Engineer: Which surface of the target does this binder cover?

Analyst: A mostly helical face of a VapC family toxin from a type II toxin-antitoxin system of Betaproteobacteria. It has a hydrophobic middle and charged edges. All structures and binding effects here are computer predictions, not laboratory measurements.

Engineer: The target sequence is MIYLDTSVLGAIFFREAGAANLVAQLESQRKAKLMISAWTLTEMASIGGIKQRTGAINAATRQQAIANFQRFASMHLVTVEIDPADFRTAAVLIESPAILRAGDALHHASASHRTTPH

The starting minibinder is SKKAAIKAFKDLKEKMKKIFDKVMNGEDDDDDDDEDDRAFRALKEAAKWNQFLNEYDAIMEKLEEDDDDDDN

Modelled complex:
């Protein structure tokens, strides 16, 4: 199972440079189910809003990118649900120097909580 | 002509959009039916499509700029 970082999805769906290299990196790994957190859906919407407000994309481009991501996610991604324990774990992870934002901590908590492959 | 080039690029965009839509919808006809293979191919196609759109918009903006406006 491969957990897709929101930064990877943002690069692909919001037309950032380097997206093809990111995909090639993923393909060099053993093929597996692609996963996101339910929080990832909110983060992608936020990225689209920020890019439109800063003028990087217009409203039509934002709407198309979000629709394409949502279609891709519903068809090809496993969405990991967030449970109450994930918030507690995320709070502990924020004390780590490597995790500076609550959203990042929640991603790590939800990904860690998933059942391990057998 | 510039008008013919614009039409050609619009026609190319429509062809690529049809391929993209089929792949995003899981309708791609491939010998490999593995769910994981389809997901990776869809991710790759999304990256290709969005990079194409970026280049397409840049080219179309250039072609639609009036040459008279840019002579200065």

How do they meet?

Analyst: The binder's second helix lays Phe40, Leu43, Ala46 and Ala47 across a target patch that includes Ile12, Phe13, Leu26 and Phe72. Its far end reaches the target's Arg15, while the first helix meets the target's Asn68, Arg71 and His76.

Engineer: The first round changes the binder's glutamate 35 to aspartate and aspartate 36 to asparagine. What happens?

Analyst: The calculation is indifferent, so the starting design remains the current lead. Position 35 has no steady contact either way. Asn36 trades packing on the target's Ala32 and Lys33 for a hydrogen bond to the Lys31 backbone, while the binder's Val23 loses its bond to His76.

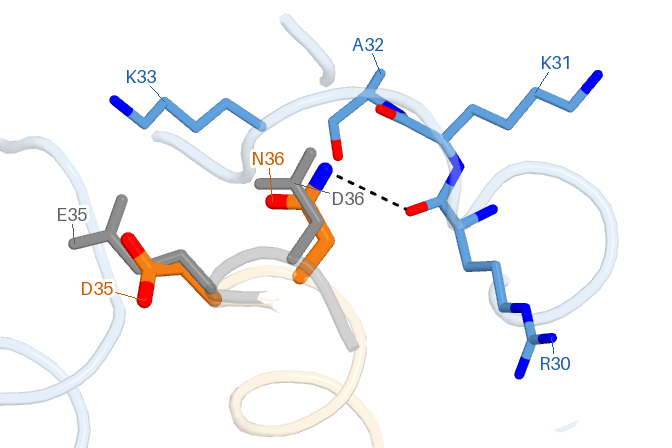
Glutamate 35 to aspartate and aspartate 36 to asparagine near target residues Arg30 to Lys33, with old side chains gray, new ones orange and the target's blue. Each close-up shows one of several predicted models, with close polar atoms joined by dashes; the description keeps to bonds found in a majority of the models.

Engineer: What about leucine 43 to phenylalanine with alanine 46 to glutamate?

Analyst: The calculation strongly disfavors the pair, and finds no reliable binding arrangement. Leu43 rests on the target's Ile12 and Phe72, and Ala46 on Phe13. A rigid ring may crowd that patch, and a buried charge would be costly, but either could be responsible.

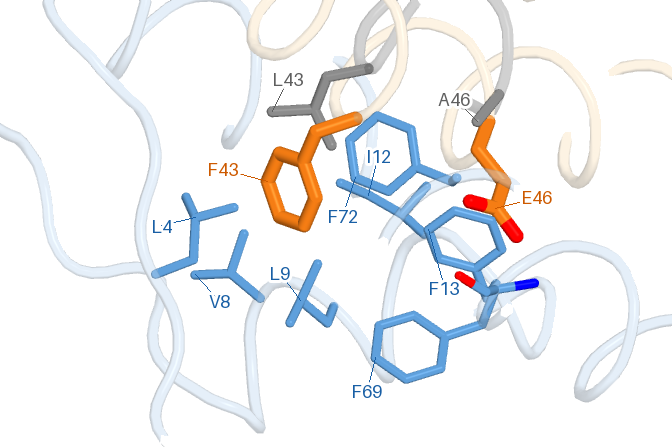
Leucine 43 to phenylalanine and alanine 46 to glutamate, overlaid on the earlier pose near the target's Ile12, Phe13 and Phe72.

Engineer: And aspartate 36 to asparagine with alanine 42 to lysine?

Analyst: These are neither favored nor disfavored, so neither is kept. Lys42 retains alanine's contacts with the target's Phe72 and His76, reaches Met75 and hydrogen bonds to His76. Asn36 bonds to the Ala32 backbone. Losses elsewhere, including Phe40's contact with the target's Lys31, may offset this.

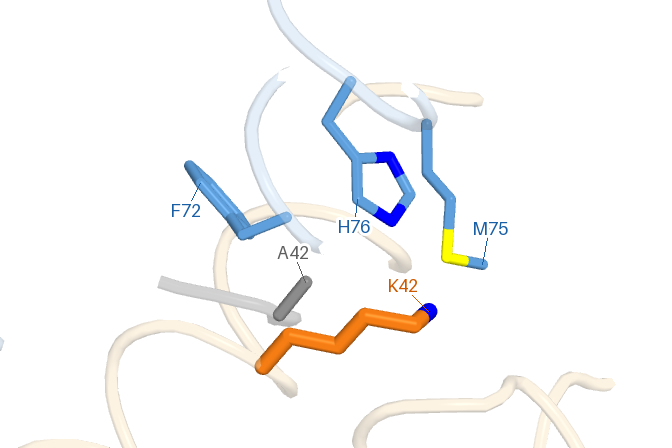
Alanine 42 to lysine beside the target's Phe72, Met75 and His76.

Engineer: How do asparagine 25 to glutamine and leucine 53 to tyrosine fare?

Analyst: They are heavily disfavored, with no dependable pose. In the current lead, Asn25 hydrogen bonds to the target's Arg71 and Leu53 lies against Arg15. Larger side chains might upset either fit.

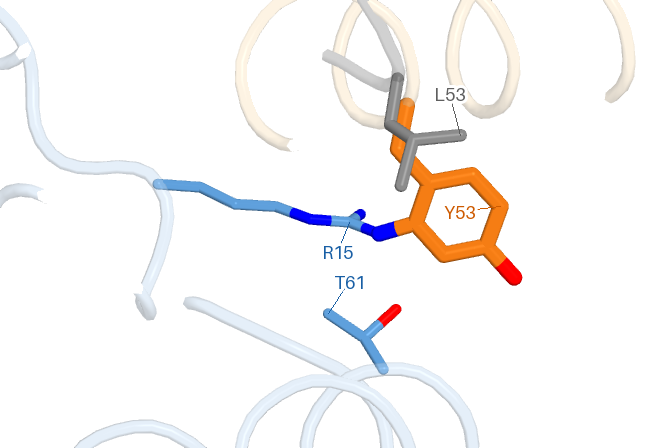
Leucine 53 to tyrosine near the target's Arg15 and Thr61.

Engineer: Suppose aspartate 36 to isoleucine comes with alanine 46 to phenylalanine.

Analyst: That is sharply disfavored too, leaving the binder's placement uncertain. Isoleucine removes a polar group beside the target's Ala32 and Lys33, and phenylalanine may be too large for alanine's space against Phe13.

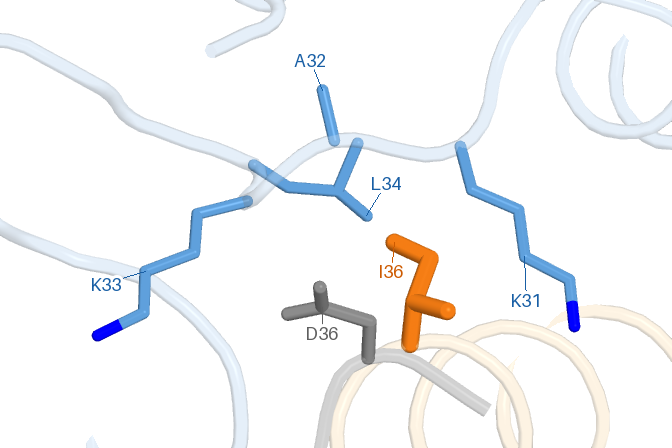
Aspartate 36 to isoleucine beside target residues Lys31 to Leu34.

Engineer: What of aspartate 36 to asparagine with alanine 47 to valine?

Analyst: The calculation favors this, and it becomes the current lead. Asn36 bonds to the backbone of the target's Arg30 and Ala32, which an amide can do as a hydrogen bond donor. Val47 meets Ala19 and Ala20, where alanine touched Ile12. Since Asn36 brought no gain in earlier pairings, valine plausibly contributes, though it is never tested alone.

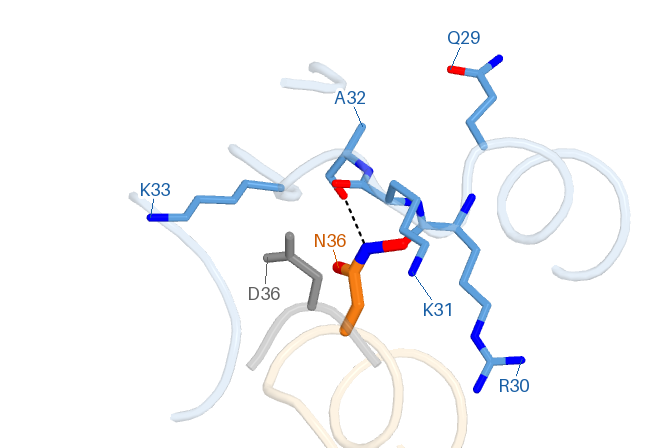
Aspartate 36 to asparagine beside target residues Gln29 to Lys33.

Engineer: Next come aspartate 37 to tyrosine and leucine 43 to tryptophan.

Analyst: They are disfavored by a wide margin. Tyr37 replaces a salt bridge to the target's Arg30 with simple packing. Trp43 reaches deeper than leucine, to the target's Leu4, Val8 and Leu9, but the binder's Phe40 loses Leu34. The extra bulk may distort the fit.

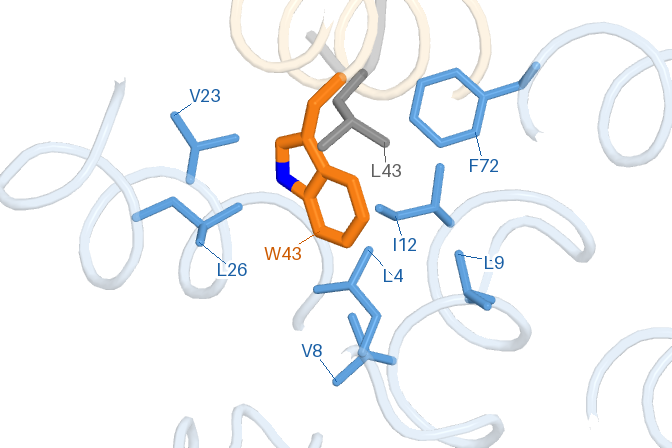
Leucine 43 to tryptophan among the target's Leu4, Val8, Leu9, Ile12 and Phe72.

Engineer: What about alanine 39 to tyrosine and aspartate 57 to tryptophan?

Analyst: The calculation strongly disfavors them and cannot settle on a pose. Ala39 sits against the target's His76, perhaps with little room for a ring, and tryptophan cannot reproduce Asp57's salt bridge to Arg15.

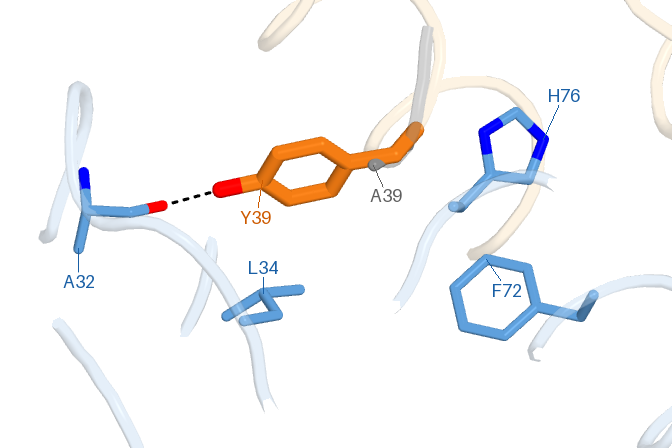
Alanine 39 to tyrosine near the target's Leu34, Phe72 and His76.

Engineer: And phenylalanine 40 to aspartate with alanine 46 to tryptophan?

Analyst: This pair is also heavily disfavored, without a trustworthy complex. Phe40 covers the target's Leu26, Glu27 and Leu34, so aspartate would give up hydrophobic contact and bring like charges together. Tryptophan may also crowd the target's Phe13.

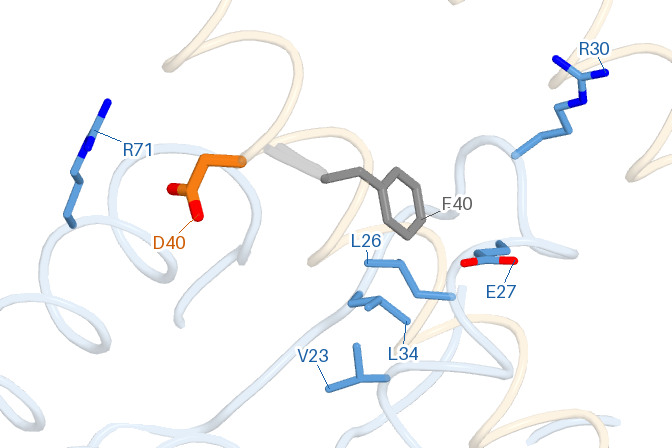
Phenylalanine 40 to aspartate near the target's Leu26, Glu27 and Leu34.

Engineer: How about methionine 16 to glutamine and alanine 46 to threonine?

Analyst: Favored by the calculation, both enter the current lead. Position 16 has no lasting target contact before or after. Thr46 keeps alanine's contact with the target's Phe13 and adds Ile12, suggesting that a small branched side chain fills spare room, though an indirect effect of Gln16 remains possible.

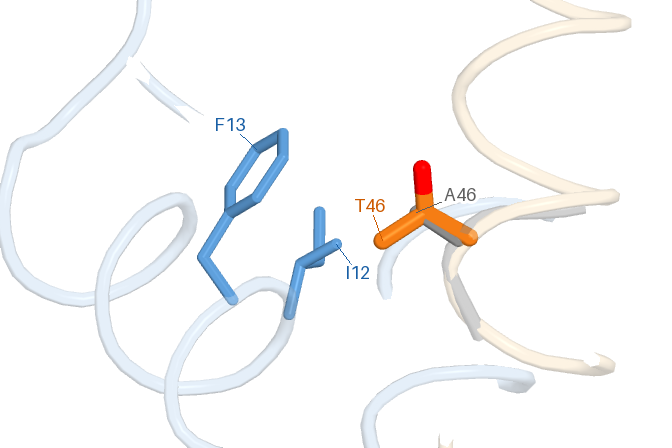
Alanine 46 to threonine against the target's Ile12 and Phe13.

Engineer: What follows from aspartate 33 to glutamate with alanine 42 to lysine?

Analyst: The combination is favored and becomes the current lead. The binder's loop position 33 makes no steady contact in either form. Lys42 packs on the target's Phe72 and His76, as alanine did, and adds a hydrogen bond to His76. The binder's Arg38 and Ala39 gain contacts there too. Lys42 came out even in its earlier pairing, so any benefit seems to depend on context.

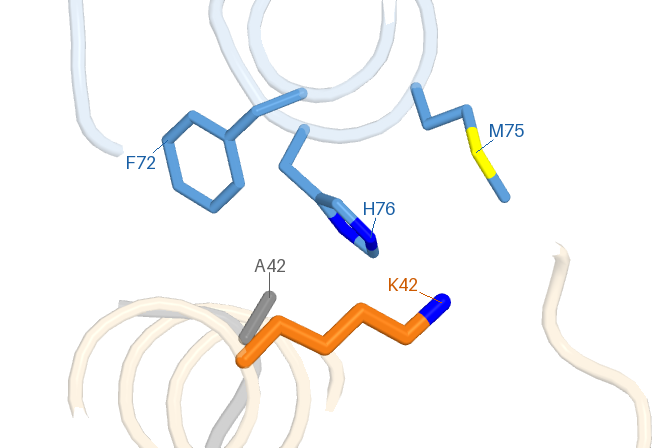
Alanine 42 to lysine near the target's Phe72, Met75 and His76.

Engineer: Now take glutamate 35 to lysine and valine 47 to glutamate.

Analyst: The calculation disfavors these strongly. Glu35 has by now formed a salt bridge with the target's Lys33, whereas Lys35 only grazes His76. Glu47 still touches the target's Ala19 and Ala20, but their methyl groups offer nothing to balance its charge.

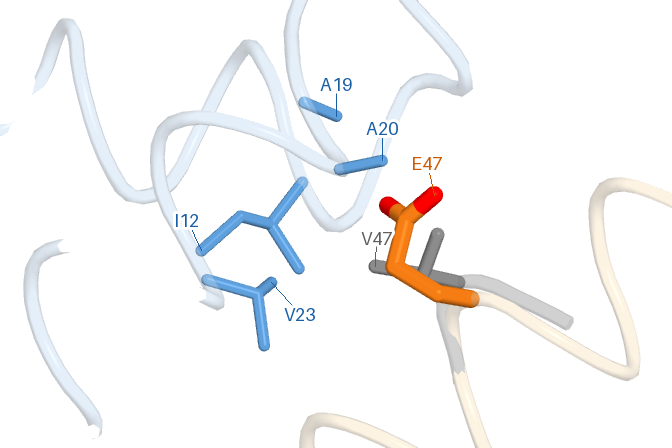
Valine 47 to glutamate by the target's Ala19, Ala20 and Val23.

Engineer: And threonine 46 to valine with aspartate 66 to alanine?

Analyst: The result is essentially level, and the current lead stands. Valine resembles threonine in shape and touches the same target residues, Ile12 and Phe13, so the hydroxyl appears dispensable. Position 66 has no steady contact either way.

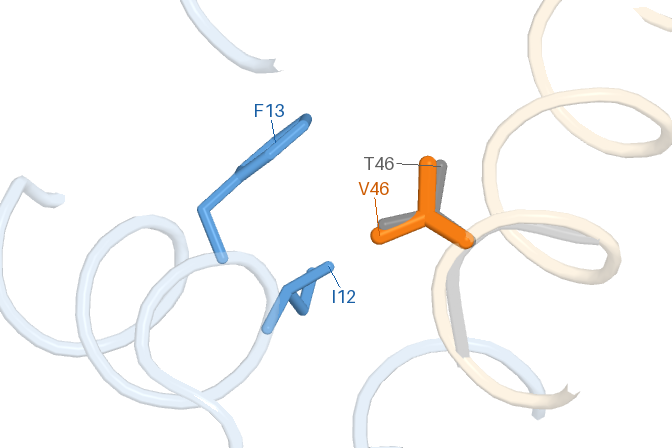
Threonine 46 to valine against the target's Ile12 and Phe13.

Engineer: What about aspartate 21 to glutamate and phenylalanine 40 to isoleucine?

Analyst: The calculation favors them, and both are carried forward. Glu21 preserves the salt bridge to the target's Arg71. Ile40 keeps Leu26 and Glu27 but gives up Leu34, while the binder's Asp37 gains packing on Lys31. These contacts do not clearly explain the gain.

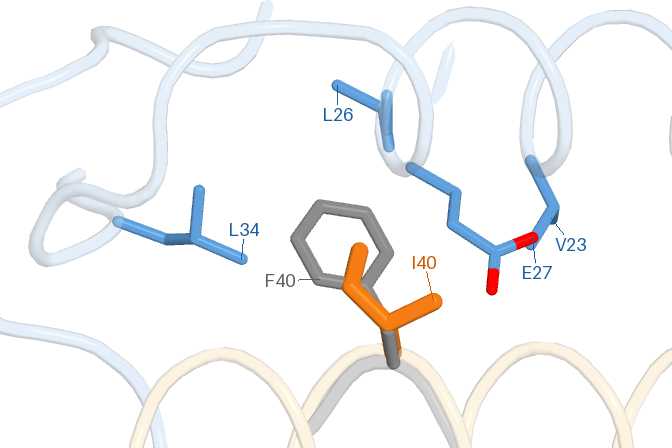
Phenylalanine 40 to isoleucine near the target's Leu26, Glu27 and Leu34.

Engineer: Then isoleucine 40 to tryptophan and leucine 43 to methionine?

Analyst: That pair is disfavored. Trp40 spreads further, adding the target's Val23, Arg30 and Leu34, but Met43 holds only Ile12 and Phe72, losing leucine's contacts with Phe13 and Val23. Broader coverage at the edge may not repay a looser center.

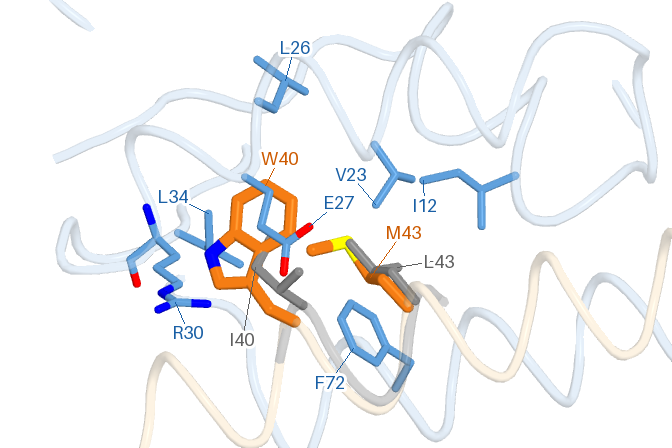
Isoleucine 40 to tryptophan and leucine 43 to methionine among the target's Ile12, Val23, Leu26, Leu34 and Phe72.

Engineer: How do glutamate 21 to aspartate and asparagine 25 to aspartate compare?

Analyst: The calculation shows no preference, so the current lead stays. Asp21 maintains the salt bridge to the target's Arg71, and Asp25 turns a hydrogen bond with that arginine into another salt bridge. Added charge brings no evident advantage in this pairing.

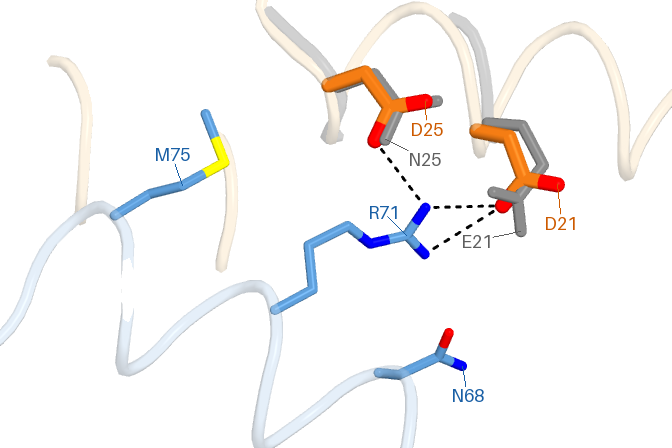
Glutamate 21 to aspartate and asparagine 25 to aspartate near the target's Asn68 and Arg71.

Engineer: And phenylalanine 20 to leucine with arginine 38 to serine?

Analyst: They are strongly disfavored. The smaller side chains hardly reach the target's Asn68 and His76, on which Phe20 and Arg38 respectively rest. The binder's Glu21 and Met24 also lose the target's Arg71, suggesting that the first helix slips.

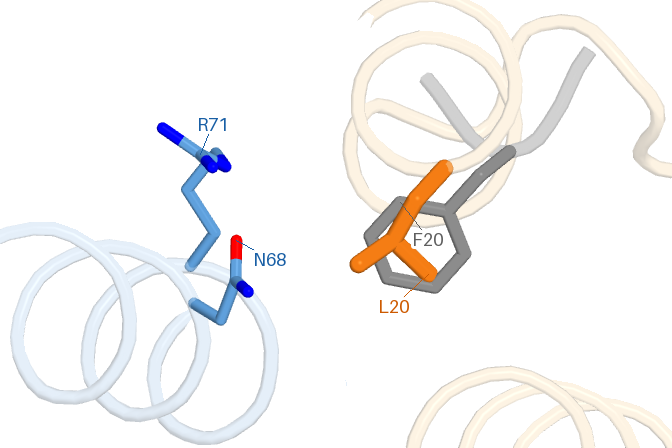
Phenylalanine 20 to leucine near the target's Asn68 and Arg71.

Engineer: What about leucine 43 to tyrosine and asparagine 54 to aspartate?

Analyst: The calculation disfavors these greatly, yielding no credible pose. Tyrosine would push a ring and a hydroxyl into leucine's hydrophobic pocket. Asp54 could in principle still pair with the target's Arg15, as Asn54 does, so suspicion falls more on position 43.

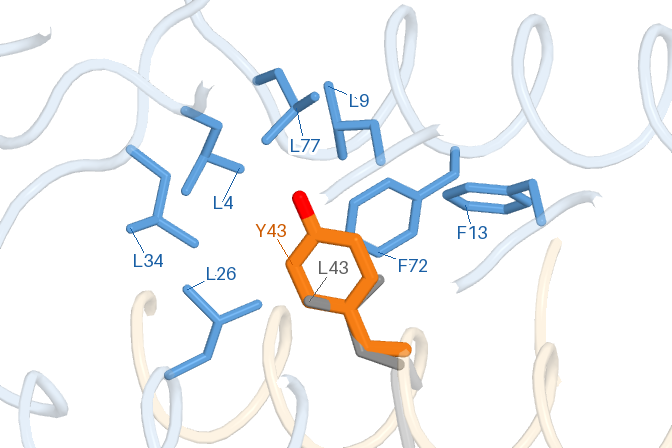
Leucine 43 to tyrosine among the target's Leu9, Phe13, Leu26 and Phe72.

Engineer: Which design comes out best overall?

Analyst: The current lead, which the calculation favors far above the start, with a confidently predicted interface. It carries Gln16, Glu21, Glu33, Asn36, Ile40, Lys42, Thr46 and Val47.

Its sequence is SKKAAIKAFKDLKEKQKKIFEKVMNGEDDDDDEDENDRAIRKLKETVKWNQFLNEYDAIMEKLEEDDDDDDN

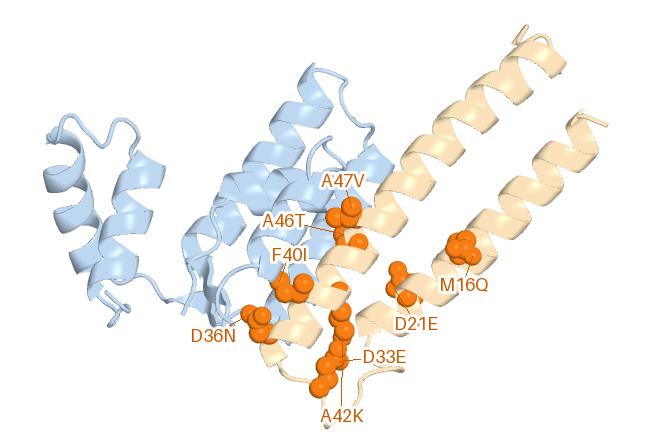
The final complex, with the target pale blue, the binder pale orange and side chains that differ from the start as orange spheres.

Engineer: So what does this target want from a binder?

Analyst: The predictions favor a hydrophobic center of moderate-sized side chains: Leu43 on the target's Ile12, Phe13, Val23 and Phe72, threonine or valine at 46, Val47 on Ala19 and Ala20, Ile40 on Leu26, and a small Ala39. Around it they favor polar partners: Asn36 for the target's loop backbone, Lys42 and Arg38 at His76, and acids at 21, 35, 37 and 57 facing Arg71, Lys33, Lys31 and Arg15. Phe20 on the target's Asn68 seems worth keeping.

Changes come in pairs, so individual blame is an inference. Still, the predictions argue against aromatic rings at 39, 43 or 46, acids at 40, 46 or 47, and giving up the salt bridges around the rim.